Designing a minibinder against archease

The target was archease from a Nitrososphaerales archaeon, a member of a protein family that assists RNA ligation. The binder was a 68-residue minibinder with three helices. All structures and binding outcomes described here were computed, not measured.

Target sequence, possibly a single domain: MSQVRYRMLEHMTDAYIEAYGRDLNEAYSNAAYALTDTVVDIEKVYTEFSKVIEVQGYDLLNLLYNWLEAVLLEMQVEQNVYRAFSTTVSKDDEQWVLRAECFGEKFLAEKHHPKVEVKAVTYHLMEVFQEGNRFVLRFLLDL

Starting binder: VSEEDLSPEERERKRAIYFRQAVKIAKRLYKKGYSEENILIFIYYFLKIARGGGSLFLFFSFFLPKLQ

The site spanned a target helix running through Y65, E69, L73 and V77 to E78, a strand from K119 to T122, and loops bearing D14, F107, P114, E117 and D142. It mixed nonpolar patches with many acidic side chains. Each variant was made from the best design so far, called the template, and compared with it.

The first variant carried A50->V, in binder helix 2, where alanine lay against the target's K119. It was predicted to bind better and became the template. Valine kept that contact and added a backbone hydrogen bond to K119, while the binder's Y18 and K24 picked up contacts with target D142 and L73. The larger side chain may have seated the helix more snugly against the lysine's hydrocarbon stem.

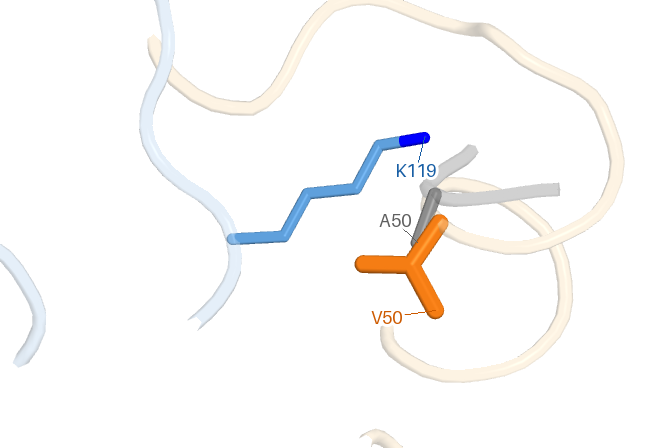
The A50->V edit beside target K119, with the old side chain in gray, the new one in orange and target residues in blue. Only one of the repeated predictions is pictured each time, with dashes for its possible hydrogen bonds; the text goes by what most predictions agree on, which may be fewer bonds.

Next came I25->L, S55->A and F60->M together. In helix 1, I25 touched target V77; the loop residue S55 hydrogen-bonded to target E117; and F60, in helix 3, rested on target Q76 and made a backbone hydrogen bond to Q79. Predicted binding was far worse, and the edits were dropped. No reliable bound arrangement emerged. Losing the serine hydroxyl or the aromatic ring could have mattered, but the effects could not be separated.

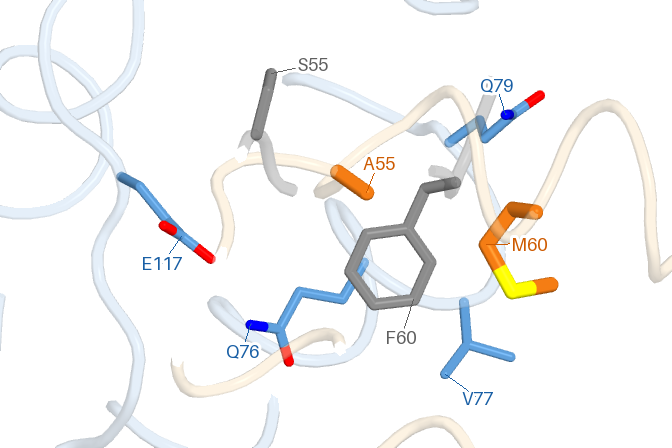
The F60->M and S55->A edits, with target Q76, V77, Q79 and E117.

I25->L was then tried alone, again replacing the isoleucine that touched target V77. Predicted binding hardly changed, and the template stayed. Leucine leaned on target L73 instead, and the binder's S61 gained a hydrogen bond to target Q79 while its Q21 and K24 lost contacts. Since leucine was tolerated, the previous loss probably involved one of the other edits, or the combination.

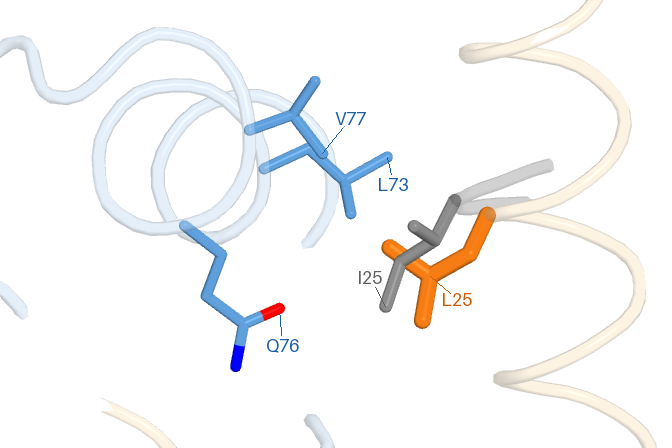
The I25->L edit, with target L73, Q76 and V77.

Q21->H changed a helix 1 glutamine that hydrogen-bonded to target Q76 and touched A120. This edit was expected to help, and it was carried forward. Histidine preserved both interactions and also reached target L72 and L73. Its ring likely suited this mixed spot by offering a flat face to the leucines while retaining nitrogens for hydrogen bonding.

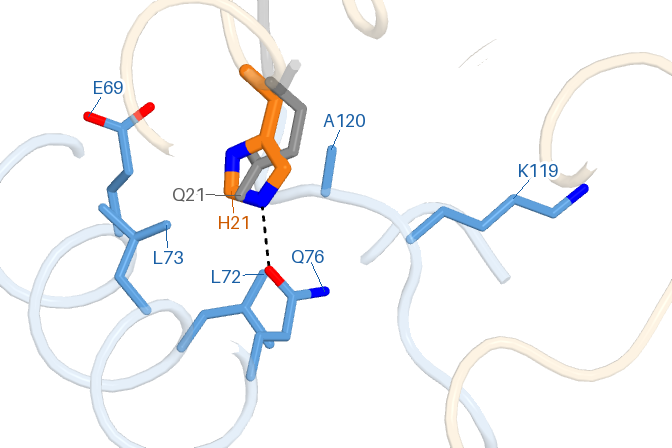
The Q21->H edit among target E69, L72, L73, Q76, K119 and A120.

In helix 3, F57->Y added a hydroxyl to a ring that lay against target F107, P114 and E117, at a position with a backbone hydrogen bond to E117. The variant was predicted to bind about as well as the template and was not kept. Tyrosine retained F107 and the backbone bond but traded its packing on P114 and E117 for A109. Its hydroxyl found no partner, which may explain why nothing was gained.

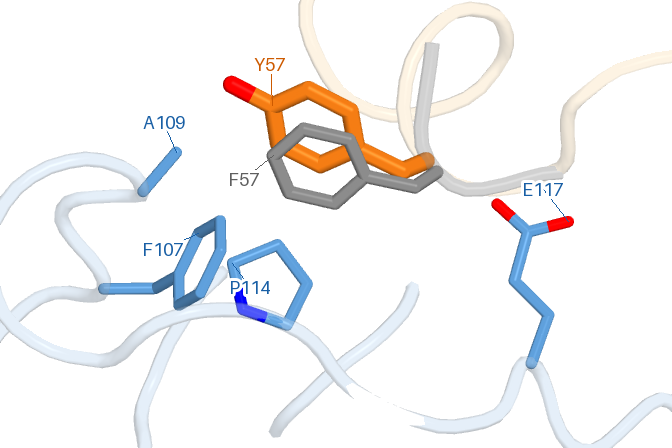
The F57->Y edit near target F107, A109, P114 and E117.

I25->V shortened the binder side chain that touched target V77. The change was expected to hurt, so isoleucine stayed. Valine still reached V77, and the only contact lost was a distant one, between binder V1 and target T13, so the contacts offered little explanation. With leucine tolerated and valine disfavored, the position may need the extra carbon to fill its space.

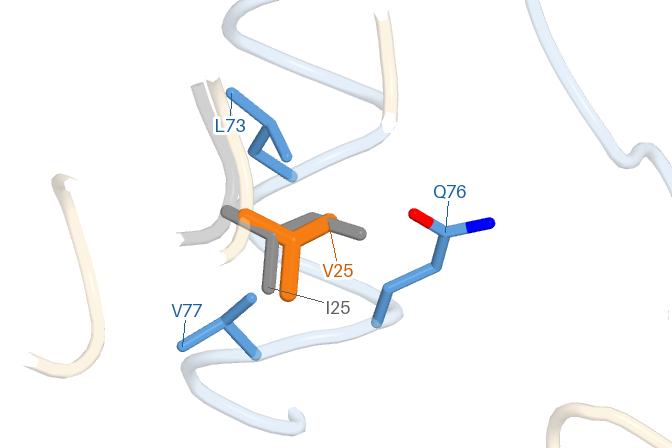
The I25->V edit, with target L73, Q76 and V77.

Another variant combined Y18->W, I43->V and K48->L. Y18, in helix 1, touched target K119 and D142 and hydrogen-bonded to the latter, whereas I43 and K48 in helix 2 had no lasting target contact. Together they left predicted binding essentially unchanged, and the template stood. Tryptophan kept the K119 contact and the hydrogen bond, suggesting that either aromatic donor could serve. The other new residues stayed off the target, and binder V1 again left T13.

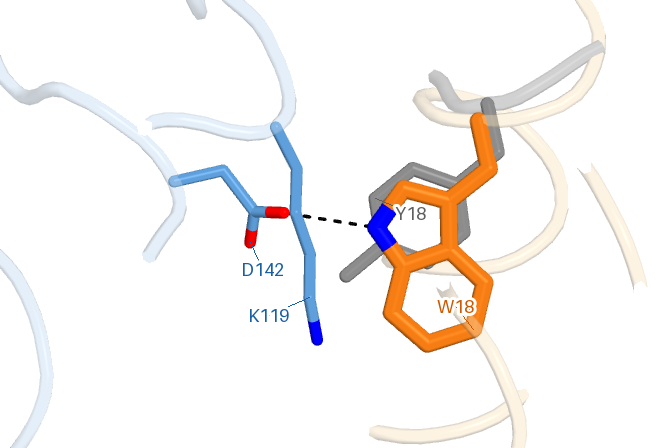
The Y18->W edit beside target K119 and D142.

K14->Y, Y18->K and L56->N were made together. K14, in helix 1, formed salt bridges with target D14 and D142; Y18 spanned target K119 and D142; and L56, in helix 3, lay on K119 with a backbone hydrogen bond to target E117. This variant was predicted to bind far worse and was set aside. The new tyrosine only grazed target D14, H124 and L140, the new lysine scarcely reached K119, and asparagine touched E117 without the backbone bond. Binder V50 also lost its packing on K119. The missing salt bridges and the loss of nonpolar cover over K119 were both plausible causes.

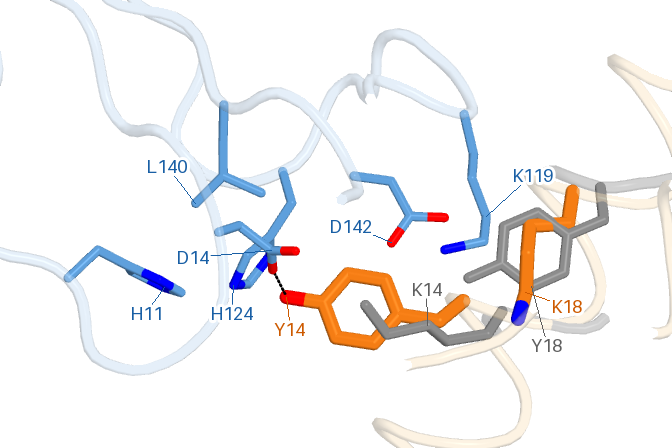
The K14->Y and Y18->K edits, with target H11, D14, K119, H124, L140 and D142.

The next edits were I25->F, R28->W and F57->W. Binder I25 touched target V77, and F57 sat against the loop patch at F107, P114 and E117. R28, in helix 1, lay across target L73 and V77 and formed salt bridges with E74 and E78, though it was also near the positive K51. The set was expected to hurt greatly and was discarded. The complex could not be modelled with confidence. The larger rings may have crowded the interface, and tryptophan could not replace arginine's charge, but no single edit could be blamed.

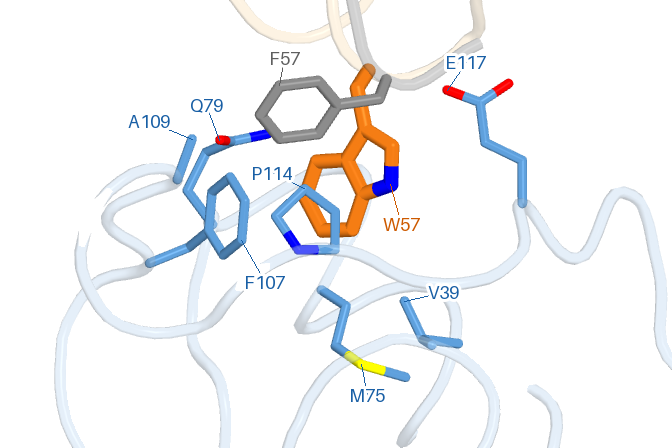
The F57->W edit, with target V39, M75, Q79, F107, A109, P114 and E117.

K24->R, K32->E and F46->L followed. In helix 1, K24 formed a salt bridge with target E69, and K32 formed one with E78 while touching V77. F46, in helix 2, only brushed target K119. The prediction was for much worse binding, so the template remained. With no dependable structure to inspect, the cause was uncertain. Placing a glutamate opposite E78 was the most obvious suspect, since it would turn attraction into repulsion.

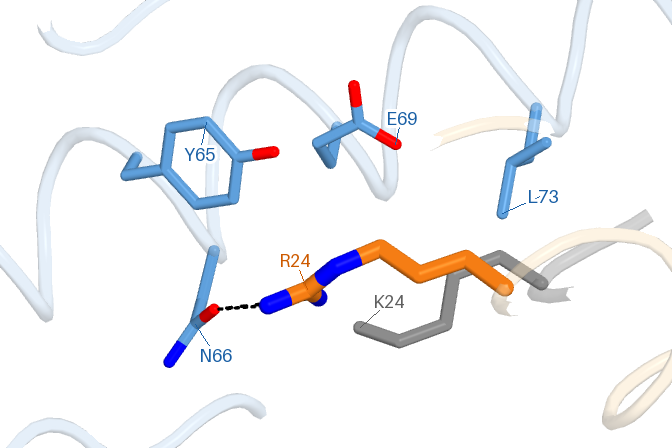
The K24->R edit, with target Y65, N66, E69 and L73.

Y18->W returned alongside G52->A and F57->T. Y18 contacted target K119 and D142, G52 in helix 2 made no steady contact, and F57 lay against target F107, P114 and E117. The variant was predicted to bind better, and all three edits entered the template. Tryptophan again held K119 and D142, alanine stayed off the target, and binder V1 lost T13. Threonine kept F107, P114 and the backbone bond to E117, and added a further hydrogen bond to that glutamate. This bond may have helped, as might alanine's preference for helices, but neither edit was isolated.

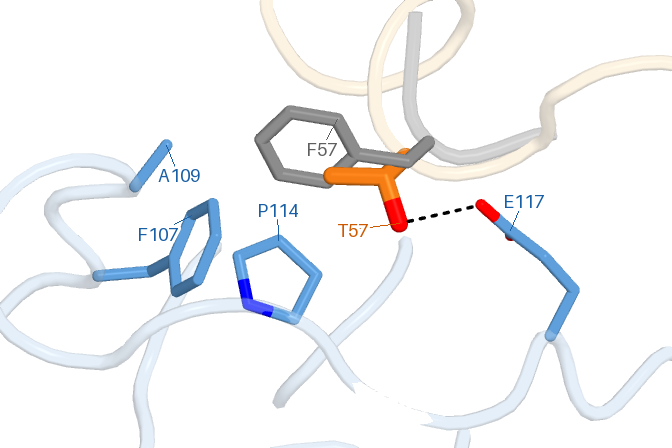
The F57->T edit near target F107, A109, P114 and E117.

L58->A trimmed a helix 3 residue that had no persistent contact with the target. It was expected neither to help nor to hurt, and leucine was retained. Alanine made no contact either, consistent with a position contributing little to the interface.

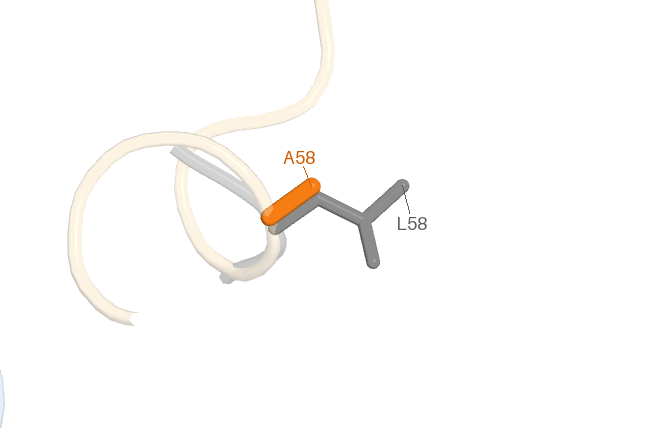
The L58->A edit, with no target residue close enough to be drawn.

L56->F replaced the leucine that lay on target K119 and made a backbone hydrogen bond to E117. The variant was predicted to bind far worse and was not adopted. Phenylalanine touched target Q76, V118 and K119, but the backbone bond disappeared. Binder T57 lost target F107 and S61 lost its bond to Q79, although H21, S55 and F60 gained contacts. The ring probably shifted the start of helix 3 out of place. The earlier asparagine had lacked the same backbone bond, suggesting that leucine's shape helped position it.

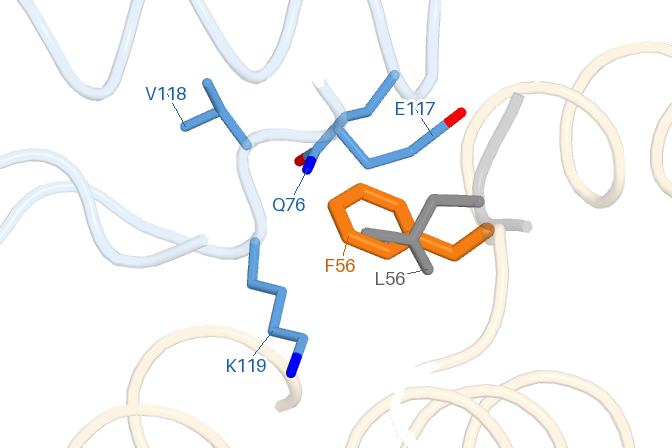
The L56->F edit, with target Q76, E117, V118 and K119.

T57->I altered the threonine that touched target F107 and P114 and hydrogen-bonded to E117 through both backbone and side chain. Predicted binding was worse, and threonine stayed. Isoleucine preserved the packing and the backbone bond, and binder L58 and S61 gained contacts with the same patch, but the side-chain hydrogen bond was gone. This single edit supported the idea that a hydroxyl close to the backbone was worth more here than extra nonpolar contact.

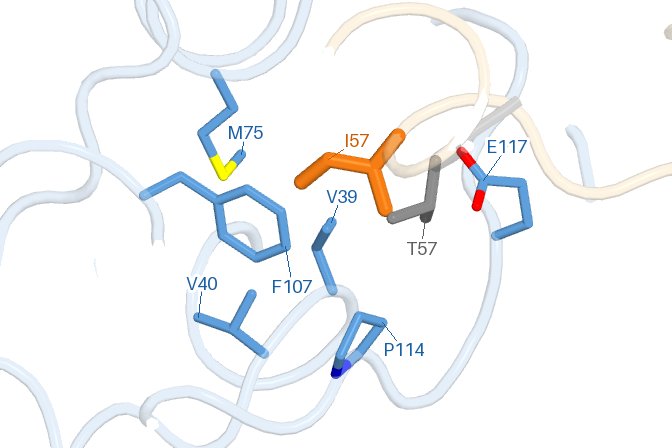
The T57->I edit, with target V39, V40, M75, F107, P114 and E117.

At the binder's N-terminus, V1->L changed a residue that now made a backbone hydrogen bond to target K119. No appreciable change in binding was predicted, and valine was kept. Leucine touched target T13 instead, suggesting a mobile chain end with interchangeable contacts.

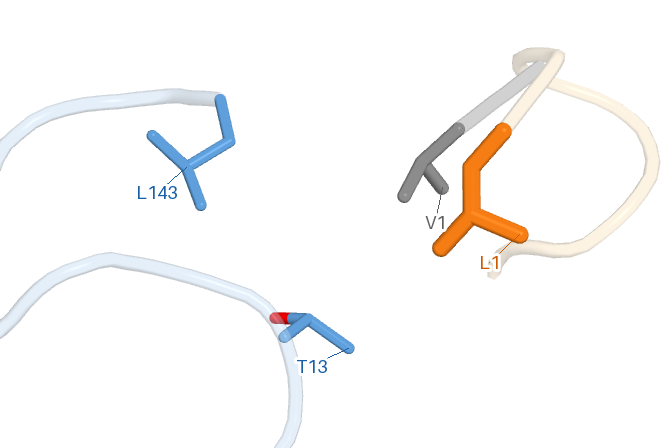
The V1->L edit near target T13 and L143.

V1->I replaced the same valine, with its backbone bond to target K119. This variant was predicted to bind much like the template, which stayed in place. Isoleucine kept the bond, and its extra carbon apparently had little to offer.

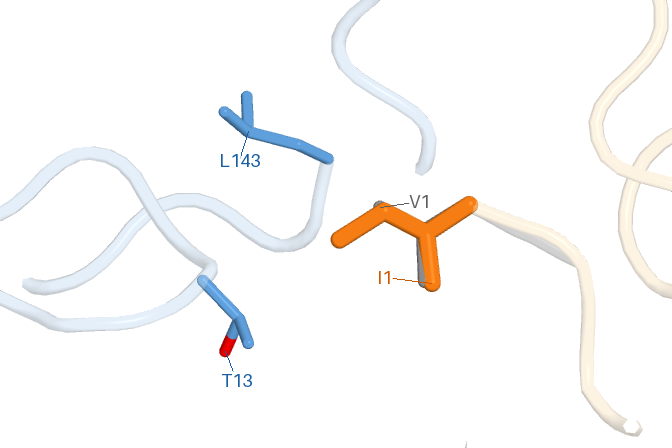
The V1->I edit near target T13 and L143.

The best design overall carried Y18->W, Q21->H, A50->V, G52->A and F57->T. It was predicted to bind far better than the starting binder, with a confidently modelled interface.

Final binder: VSEEDLSPEERERKRAIWFRHAVKIAKRLYKKGYSEENILIFIYYFLKIVRAGGSLTLFFSFFLPKLQ

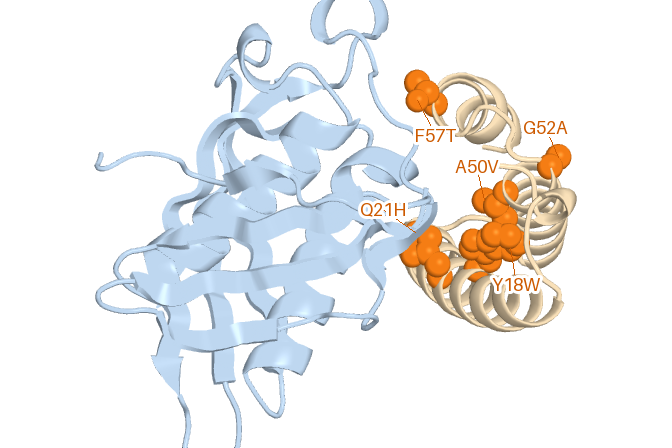
The final complex, with the target in pale blue, the binder in pale orange and side chains that differ from the start as orange spheres.

Against this target, the predictions favored a binder helix 1 that matched acidic residues with positive ones: K14 facing target D14 and D142, K24 facing E69, and R28 and K32 around E74 and E78. Support for these came from the modelled contacts and from combined edits only. Between them, the predictions favored histidine at binder position 21 for target L72, L73 and Q76, isoleucine or leucine at 25, and an aromatic hydrogen-bond donor at 18. Target K119 was best met by valine at binder position 50 and leucine at 56, and target E117 by the backbone of 56 and 57 together with threonine's hydroxyl at 57. Binder S55 and F60 were present in every template, while positions 1 and 58 tolerated the changes tried. The predictions argued against phenylalanine at 56, valine at 25 and isoleucine in place of threonine at 57, and, less directly, against removing or reversing the positive charges along helix 1.